Client: The target is the HPF/RaiA family ribosome-associated protein from a Candidatus Woesearchaeota archaeon.

Target sequence: MNEIQYSGISDLNEEERDTLNEISSKSYEKIKNLLKKDDTTVSVHIKTYRQKGEKKKYSVTVKALAPATSIFRSGTTNWIFANALNDAFDRVQNEIKNHFKM

Starting antibody Fv: VH: QVQLVQSGGEVKKPGASVKVSCKASGYTFTNYYISWVRQAPGQGLEWMGWIDPDDGNTNYEQKFQGRVTMTTDTSTGTAYMELRSLTSDDTAVYYCARKGISSRGSGGHSRLDVWGQGTTVTVSS VL: DIQLTQSPDSLAVSLGERATINCKSSQSLYLSQVELDYLAWYQQKPGQPPKLLIYWAKSRASGVPDRFSGSGSGTDFTLTISSLQAEDVAVYYCQQGYNRPLTFGGGTKVDIK

Computed backbone of the complex, before any changes:
């Protein structure tokens, strides 16, 4: 188990689930490099909200941690899933950089 | 129309290098990885590696590490693959191919949906 | 590395008949966290690049005729051409996208009987 853990994926279609895996895997490598810990874990939690008229809005929470580090966390919302994911991961990366004065 | 157009065939001597270009059009170049795949005469397909045009990150198959360099020029939408220290075993058709899902995140290796026409590289003495 | 074994190496099928191609993976291609099998099928005609037919084991790529279908999960996958046409004469490859390096099956040549 697992460098990356996902939850809340039941309302995602196949394209969104593949997008989740790809963006998160790439972002995980960046986070691991920033924390300089091979045993870094990342959790991604998705909530989906339907408005009347069948549009989905996505809430994405990302948490990153490694042994002996602070926990780094972000939450974002967006009507476009990839944007919510990228923004959440970007915020976590920025939080790490700010913490270590990078 | 999404399209990948590759540079023309080349004949090289052992020990030389070759650089193949792959010009992309009809889509946002930085949103999709470019893979390079080769096929020796009468043989199957062999993945060489990929490059993420968004940040220049590369991943090479182990047998090519140290001999291959993949780059991109985002201003022209062009990917390049350079293979050095050529031997006759490198005679093949070289393809560039795009990953098949559009997302704001580049990435993945799930499938290759658009292929260039191929570039034949012949290595002979 | 994940090895993909295709069978048969070649087959001849009468026009309008069913062609069946198998691909077996040395390890599971099913990623349970996202519930997808990372297997694709390609068609390659002589002198041409490969063309994507099927991805995620079962999903037809845009513009691919209904006679092409993919099935299977985990380690065992099948490409079926329900009614072979003359233009379907080609070599067919499976490809896994589960782990690096990406690997392909050895190919299956389909001819008309």
């Amino acid at each position: 188990m697992n460098e990356i853990q996902y939850s809340g994926i039941s309302d995602l279609n196949e394209e969104e689930r593949d997008t989740l895996n790809e963006i998160s895997s790439k972002s995980y490598e960046k986070i691991k490099n920033l924390l300089k810990k091979d045993d870094t874990t990342v959790s991604v939690h998705i909530k989906t909200y339907r408005q009347k008229g069948e549009k989905k809005k996505y809430s994405v929470t990302v948490k990153a941690l490694a042994p002996a580090t602070s926990i780094f966390r972000s939450g974002t919302t967006n009507w476009i899933f990839a944007n919510a994911l990228n923004d959440a991961f970007d915020r976590v990366q920025n939080e790490i950089k700010n913490h270590f004065k990078m | 129309q999404v399209q990948l157009v590759q540079s023309g065939g080349e004949v090289k001597k052992p020990g030389a290098s070759v650089k193949v270009s792959c010009k992309a059009s009809g889509y946002t170049f930085t949103n999709y990885y470019i893979s390079w795949v080769r096929q020796a005469p009468g043989q199957g397909l062999e993945w060489m590696g990929w490059i993420d045009p968004d940040d220049g990150n590369t991943n090479y198959e182990q047998k090519f590490q140290g001999r291959v360099t993949m780059t991109t020029d985002t201003s022209t939408g062009t990917a390049y693959m350079e293979l050095r220290s050529l031997t006759s075993d490198d005679t093949a058709v070289y393809y560039c191919a795009r990953k098949g899902i559009s997302s704001r995140g580049s990435g993945g290796h799930s499938r290759l949906d658009v292929w260039g026409q191929g570039t034949t590289v012949t290595v002979s003495s | 590395d994940i090895q993909l074994t295709q069978s048969p190496d070649s087959l001849a099928v009468s026009l309008g008949e069913r062609a069946t191609i198998n691909c077996k993976s040395s390890q599971s291609l099913y990623l349970s966290q996202v519930e997808l099998d990372y297997l694709a099928w390609y068609q390659q005609k002589p002198g041409q690049p490969p063309k994507l037919l099927i991805y995620w084991a079962k999903s037809r790529a845009s513009g691919v005729p209904d006679r092409f279908s993919g099935s299977g999960s985990g380690t065992d996958f099948t490409l079926t051409i329900s009614s072979l046409q003359a233009e379907d004469v080609a070599v067919y490859y499976c490809q896994q996208g589960y782990n690096r390096p990406l690997t392909f099956g050895g190919g299956t040549k389909v001819d008309i009987k």

Consultant: Every structure and binding effect we discuss is computed, not measured.

Client: Numbering each chain sequentially, the first round combines light-chain substitutions L:p.Leu31Asn and L:p.Tyr98Val. In CDR-L1, L:Leu31 rests against target Asn21; in CDR-L3, L:Tyr98 has no lasting contact. Does the pair give better affinity?

Consultant: Yes, better predicted affinity, so this becomes the template for further substitutions. L:Asn31 only grazes Asn21, L:Val98 stays clear, and heavy-chain H:Arg111 gains a salt bridge to target Asp18. That bridge may help, but neither substitution can be credited alone.

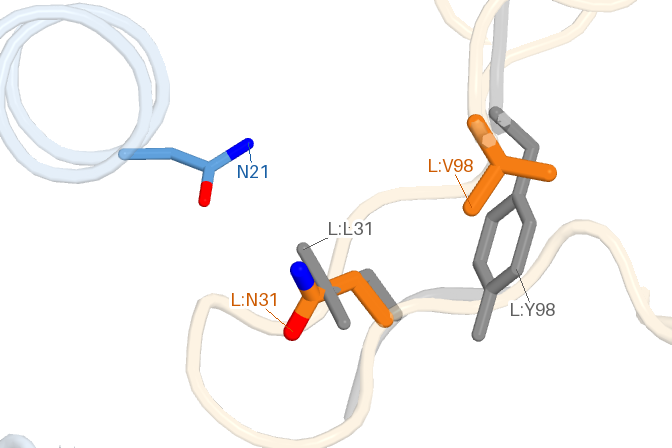
L:p.Leu31Asn and L:p.Tyr98Val with target Asn21, showing old side chains in gray, new ones in orange and target residues in blue. Throughout, dashed lines are the polar contacts of just the one model drawn; some don't hold up in repeat predictions, and the text doesn't count them.

Client: H:Ser106 in CDR-H3 brushes target Glu22, Ile23 and Lys26, while L:Leu36 in CDR-L1 lies against target Glu14, Arg17 and Asp18. Do H:p.Ser106Asn and L:p.Leu36Trp make the binder stick better?

Consultant: No, predicted binding is far worse. No reliable bound arrangement emerges. Leucine's fit against that helix may be hard to replace, though both residues change together.

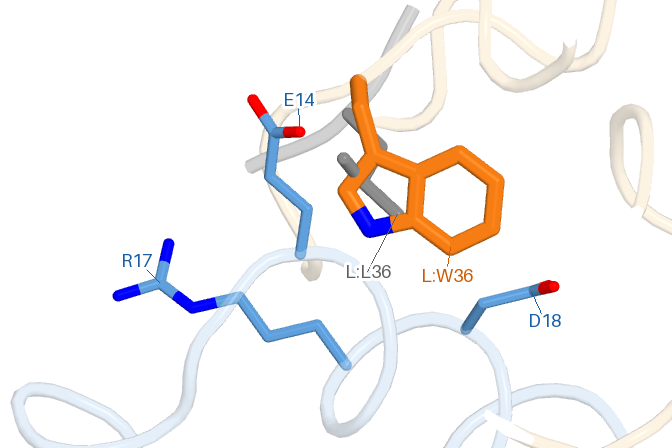
L:p.Leu36Trp with target Glu14, Arg17 and Asp18.

Client: H:Ser102 grazes target Glu15. L:Val34 nestles against target Tyr6, Arg17 and Asn21, and its backbone hydrogen-bonds to Arg17. Is binding lower or higher after H:p.Ser102Val and L:p.Val34Tyr?

Consultant: Much lower, by prediction, with no dependable placement. Valine sits where a target strand meets a helix, and a tyrosine ring plausibly crowds that spot.

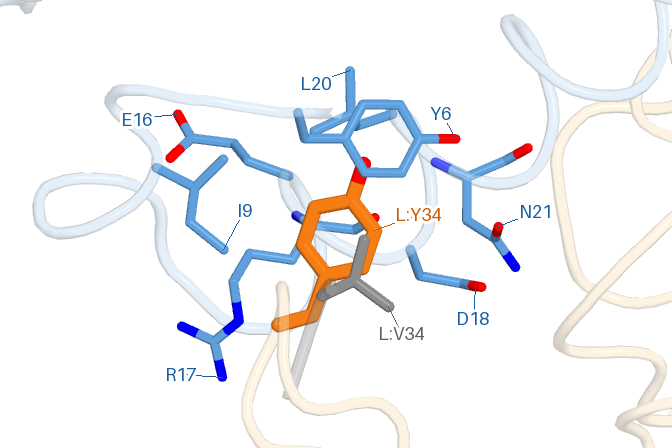
L:p.Val34Tyr overlaid on the earlier pose, with target Tyr6, Arg17 and Asn21.

Client: What's the verdict on L:p.Val34Tyr with L:p.Glu35Asp? L:Val34 has those same contacts, and L:Glu35 lightly touches target Arg17.

Consultant: Strongly unfavourable, with weaker predicted binding. Again the docking is uncertain. Aspartate keeps the charge and only shortens the reach, so suspicion falls on the recurring tyrosine.

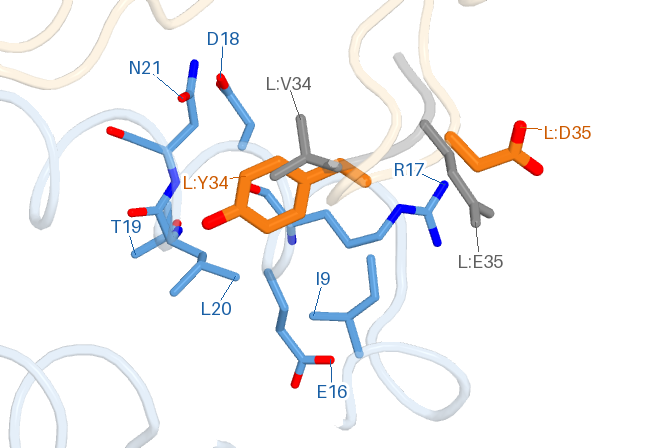
L:p.Val34Tyr and L:p.Glu35Asp overlaid on the earlier pose, with target Arg17, Asp18 and Asn21.

Client: H:Gly108 has no steady contact, and L:Leu36 leans on target Glu14, Arg17 and Asp18. After H:p.Gly108Leu and L:p.Leu36Tyr, is binding more or less avid?

Consultant: Far less avid, the predictions suggest. The binder finds no convincing position. Losing leucine's fit could explain it, as could restricting CDR-H3 by removing a glycine.

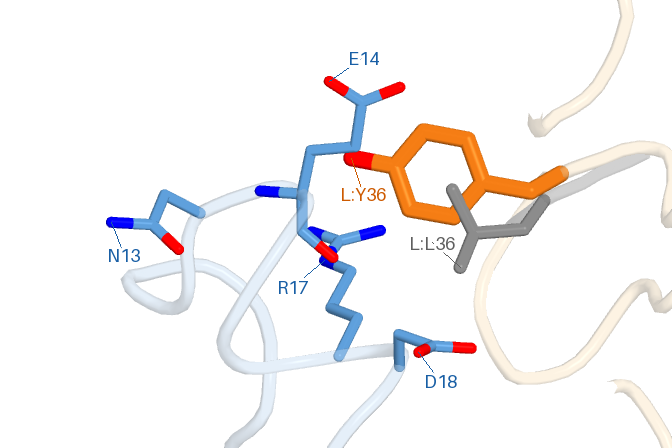
L:p.Leu36Tyr with target Glu14, Arg17 and Asp18.

Client: How would you describe the impact of L:p.Val34Glu alone, replacing the valine against target Tyr6, Arg17 and Asn21?

Consultant: Most likely very negative, as modelled. No trustworthy complex forms, and here one substitution is responsible. Despite the nearby Arg17, the site seems to need compact nonpolar packing; partly burying a carboxylate costs it favourable interactions with water.

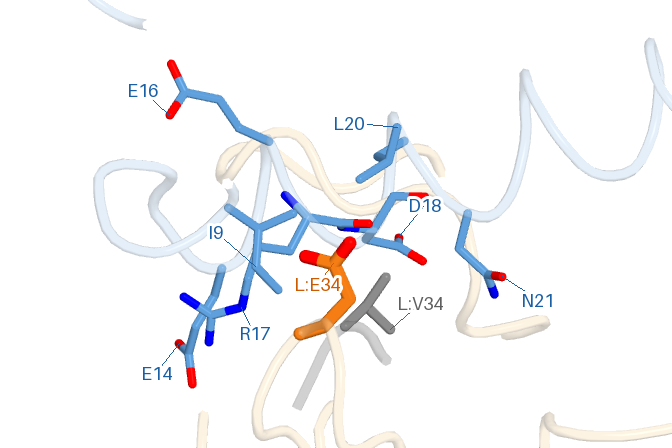
L:p.Val34Glu overlaid on the earlier pose, with target Glu14, Arg17 and Asn21.

Client: L:Asn31 skims target Asn21, which L:Val34 also contacts along with Tyr6 and Arg17. Do L:p.Asn31Tyr and L:p.Val34Tyr improve on the template's affinity?

Consultant: No, much poorer predicted affinity, without a settled pose. Tyrosine at L:34 has now fared badly with different partners, which supports the crowding explanation.

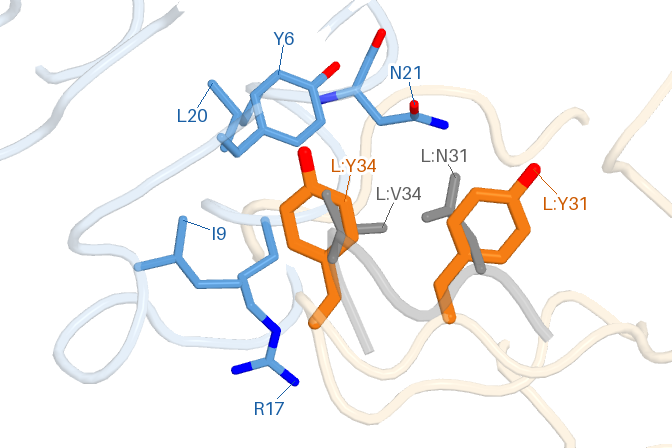
L:p.Asn31Tyr and L:p.Val34Tyr overlaid on the earlier pose, with target Tyr6, Arg17 and Asn21.

Client: H:Gly107 just reaches target Glu22, and L:Ser59 in CDR-L2 just reaches target Glu14. Do H:p.Gly107Leu and L:p.Ser59Pro help it stick?

Consultant: No, they worsen predicted binding. H:Leu107 makes no lasting contact, and L:Pro59 still grazes Glu14. H:Asp55 gains a salt bridge to target Lys30, but H:Arg111 loses its bridge to Asp18. Both substitutions restrict the backbone, perhaps shifting the loops.

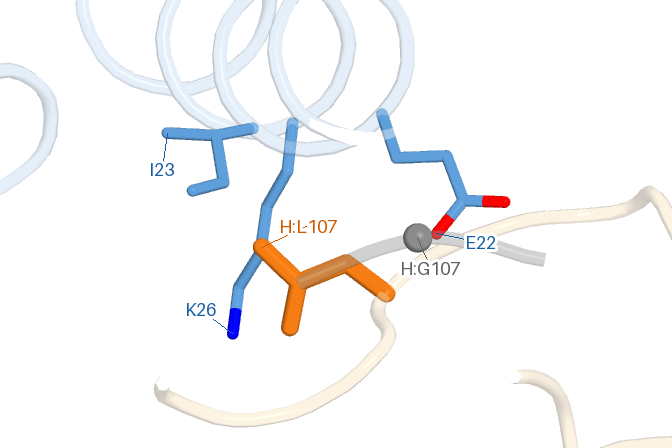
H:p.Gly107Leu with target Glu22, Ile23 and Lys26, the old binder overlaid on the new pose.

Client: H:Asp52 in CDR-H2 forms a salt bridge with target Lys26, and L:Leu36 contacts target Glu14, Arg17 and Asp18. Is binding lower or higher with H:p.Asp52Asn and L:p.Leu36Ile?

Consultant: Far lower in the predictions, and no binding mode is convincing. Asparagine removes the charge that pairs with Lys26, while isoleucine keeps leucine's size but branches earlier. Either could be responsible.

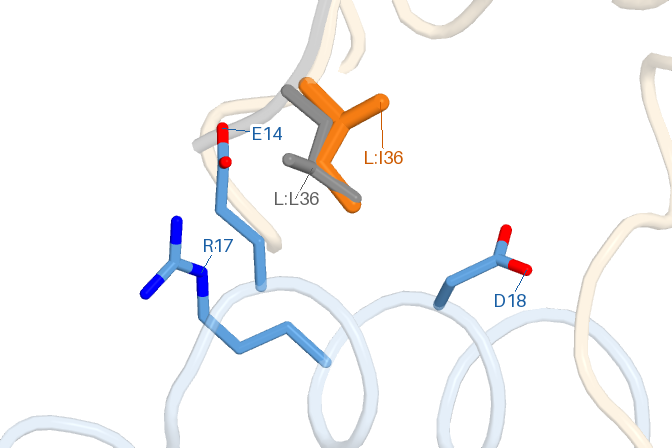
L:p.Leu36Ile with target Glu14, Arg17 and Asp18.

Client: What's the verdict on H:p.Ser106Phe and H:p.Gly107His? Both old residues brush target Glu22, the serine also Ile23 and Lys26.

Consultant: Unfavourable, with weaker computed binding. H:Phe106 settles against Glu22, while H:His107 finds no steady partner. A nonpolar ring on a glutamate may offer too little to repay adding bulk to this flexible stretch.

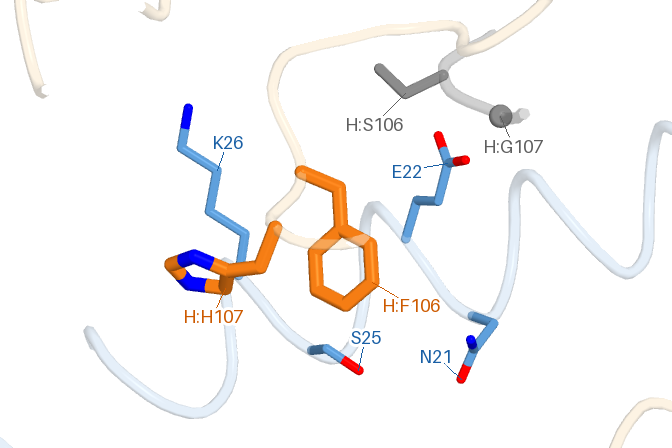
H:p.Ser106Phe and H:p.Gly107His with target Glu22 and Lys26, the old binder overlaid on the new pose.

Client: H:Gly105 makes no consistent contact, and L:Asn31 grazes target Asn21. Does it bind more or less avidly after H:p.Gly105Tyr and L:p.Asn31Ile?

Consultant: Less avidly, according to the predictions. H:Tyr105 only skims target Ile23 and Asn86, and L:Ile31 remains marginal at Asn21. Glycine's flexibility may be lost for little return.

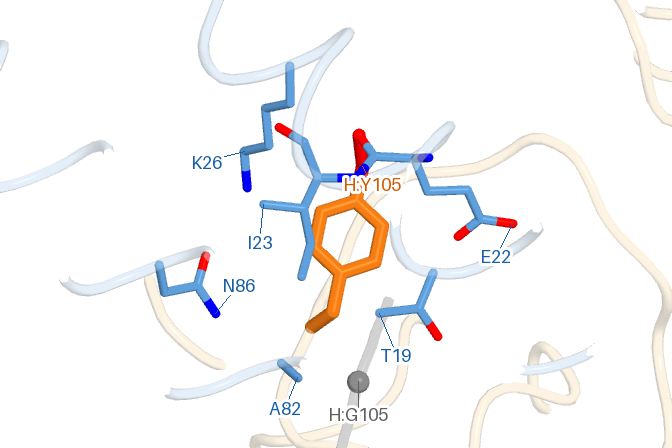
H:p.Gly105Tyr with target Glu22, Ile23 and Asn86.

Client: H:His109 presses against target Glu22 and hydrogen-bonds to it; L:Val34 meets target Tyr6, Arg17 and Asn21. What impact do H:p.His109Tyr and L:p.Val34Ile have?

Consultant: Most likely negative, as computed. L:Ile34 retains valine's contacts, and L:Gln33 gains a hydrogen bond to Tyr6's backbone. H:Tyr109, however, loses the Glu22 hydrogen bond and hardly reaches it, making that the likelier cost.

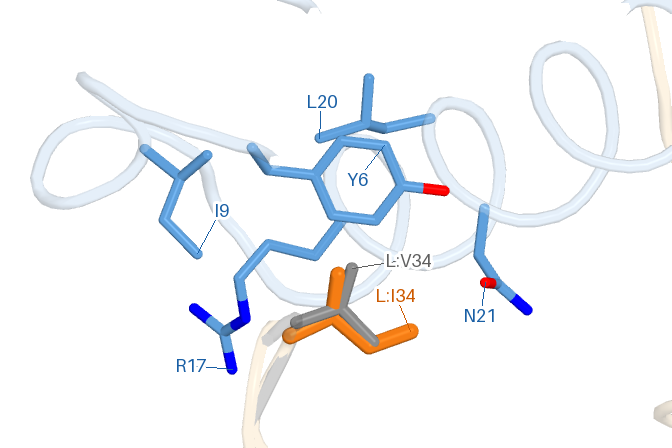
L:p.Val34Ile with target Tyr6, Arg17 and Asn21.

Client: H:Tyr33 in CDR-H1 lightly touches target Lys26. Does H:p.Tyr33Trp give better affinity?

Consultant: No, poorer predicted affinity. Tryptophan touches Lys26 just as lightly, so the contacts don't explain the drop.

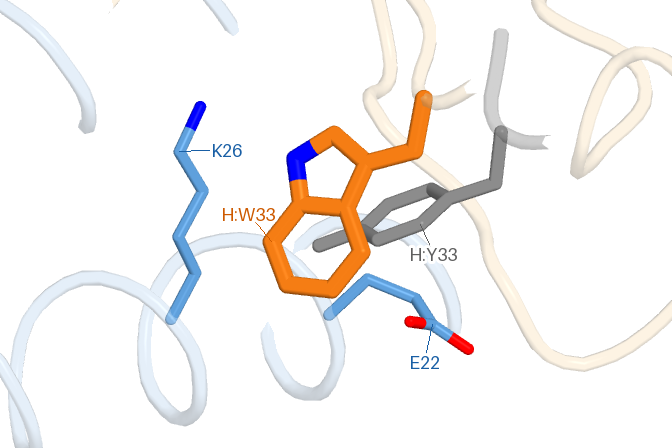
H:p.Tyr33Trp with target Glu22 and Lys26.

Client: Does H:p.Gly105Gln, at that glycine with no steady contact, make it stick better?

Consultant: No, modelled binding gets worse. Glutamine finds no partner, and H:Arg111 loses its salt bridge to target Asp18. As with tyrosine, a side chain here may disturb the loop's shape.

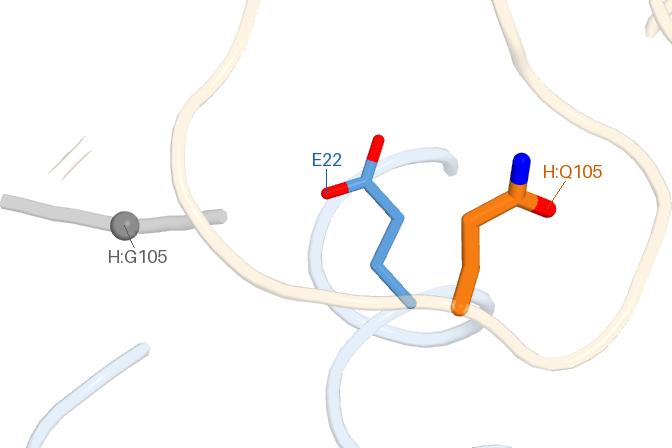
H:p.Gly105Gln with target Glu22, the old binder overlaid on the new pose.

Client: L:Trp56 in CDR-L2 lies across target Glu14, Glu15 and Asp18. Is binding lower or higher after L:p.Trp56Arg?

Consultant: Higher, by prediction, and this becomes the template. L:Arg56 stays against Glu14 and forms salt bridges with Glu14 and Asp18. H:Ile101 now contacts Asp18, although H:Arg111 loses its bridge to Glu15. A positive charge apparently suits this acidic patch better than an aromatic ring.

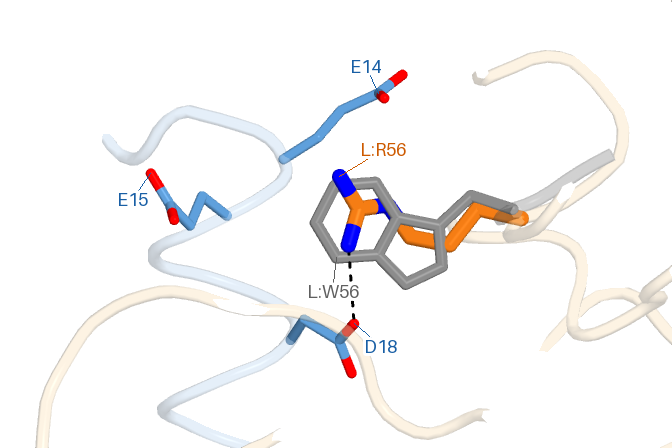
L:p.Trp56Arg with target Glu14, Glu15 and Asp18.

Client: H:Ser103 in CDR-H3 rests against target Lys26 and hydrogen-bonds to it. What's the verdict on H:p.Ser103Val?

Consultant: Unfavourable: predicted binding weakens. Valine leaves Lys26 and only brushes target Ala82, probably because it has no hydroxyl to accept lysine's hydrogen bond.

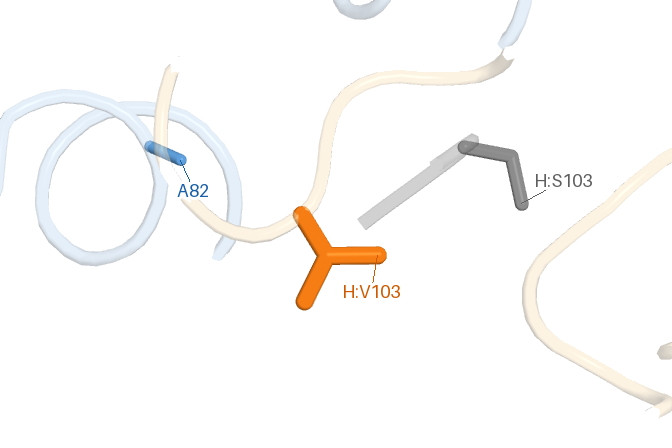
H:p.Ser103Val with target Ala82, the old binder overlaid on the new pose.

Client: H:Lys99 lies against target Glu22 in a salt bridge, and L:Ser59 grazes target Glu14. Is binding more or less avid after H:p.Lys99Arg and L:p.Ser59Tyr?

Consultant: Less avid, the modelling suggests. H:Arg99 loses Glu22 despite keeping the charge, and packing by H:Ile101 on Asp18 and L:Arg56 on Glu14 disappears. L:Tyr59 hydrogen-bonds to Glu14, L:Gln33 bonds to target Tyr6's backbone, and H:Asp52 and L:Arg100 bridge to target Lys30 and Glu29 respectively. These gains seem not to offset the losses along the helix.

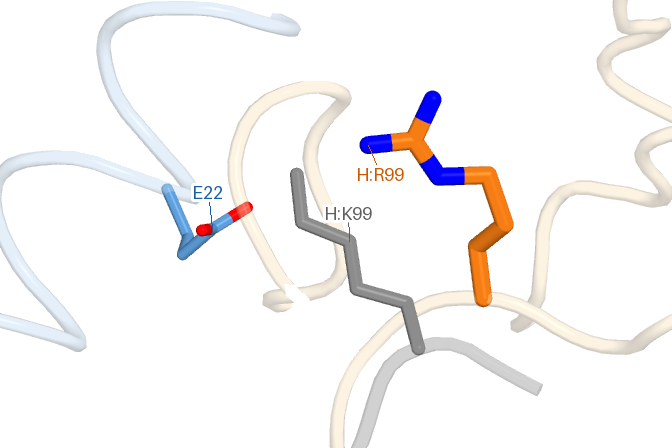
H:p.Lys99Arg with target Glu22.

Client: H:Ser103 contacts and hydrogen-bonds to target Lys26, while L:Asp37 in CDR-L1 has no lasting contact. How would you describe the impact of H:p.Ser103Thr and L:p.Asp37Gln?

Consultant: Most likely positive, as predicted, so both are kept. Threonine is shaped like valine but has a hydroxyl, and it preserves both interactions with Lys26. L:Gln37 makes no steady contact, but L:Lys58 gains a salt bridge to target Glu14. Removing a negative charge near the acidic patch may help, though the contributions can't be separated.

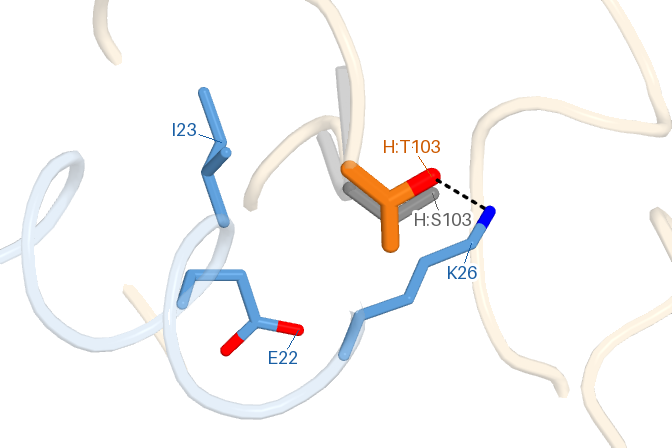
H:p.Ser103Thr with target Glu22, Ile23 and Lys26.

Client: Which design is best overall?

Consultant: That one, carrying L:p.Leu31Asn, L:p.Asp37Gln, L:p.Trp56Arg, L:p.Tyr98Val and H:p.Ser103Thr. Its predicted binding is far better than the starting design's, and its interface is modelled with confidence.

Final sequence: VH: QVQLVQSGGEVKKPGASVKVSCKASGYTFTNYYISWVRQAPGQGLEWMGWIDPDDGNTNYEQKFQGRVTMTTDTSTGTAYMELRSLTSDDTAVYYCARKGISTRGSGGHSRLDVWGQGTTVTVSS VL: DIQLTQSPDSLAVSLGERATINCKSSQSLYNSQVELQYLAWYQQKPGQPPKLLIYRAKSRASGVPDRFSGSGSGTDFTLTISSLQAEDVAVYYCQQGVNRPLTFGGGTKVDIK

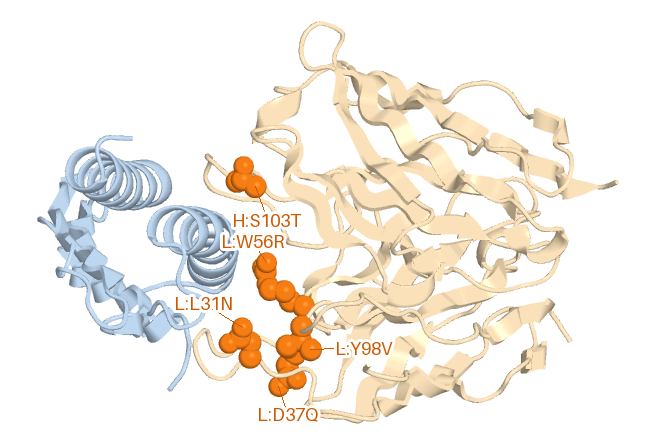
The whole final complex, with the target pale blue, the binder pale orange and side chains that differ from the start as orange spheres.

Client: What does this target want from a binder?

Consultant: The predictions favor matching the charges along its helical face. Target Glu14 and Asp18 take L:Arg56, with L:Lys58 also at Glu14, and Glu22 takes H:Lys99. Target Lys26 takes H:Asp52, H:Asp54 and a small hydroxyl side chain at H:103, while Arg17 pairs with L:Glu35. On another helix, H:Arg104 reaches target Asn86 and Asp90.

They also favor closely fitted aliphatic residues: L:Val34 against target Tyr6 and Asn21, L:Leu36 against Glu14, Arg17 and Asp18, and H:Ile101 against Asp18, Thr19 and Glu22. Around these, L:Gln33 hydrogen-bonds to target Ile4's backbone, and L:Tyr38 to Asp18 and Asn21.

They argue against glutamate or tyrosine at L:34, losing the hydroxyl at H:103, tryptophan at H:33 and bulky replacements for the CDR-H3 glycines. Replacing L:Leu36, H:Asp52, H:Lys99 or H:His109 also looks risky, although that evidence comes only from paired substitutions.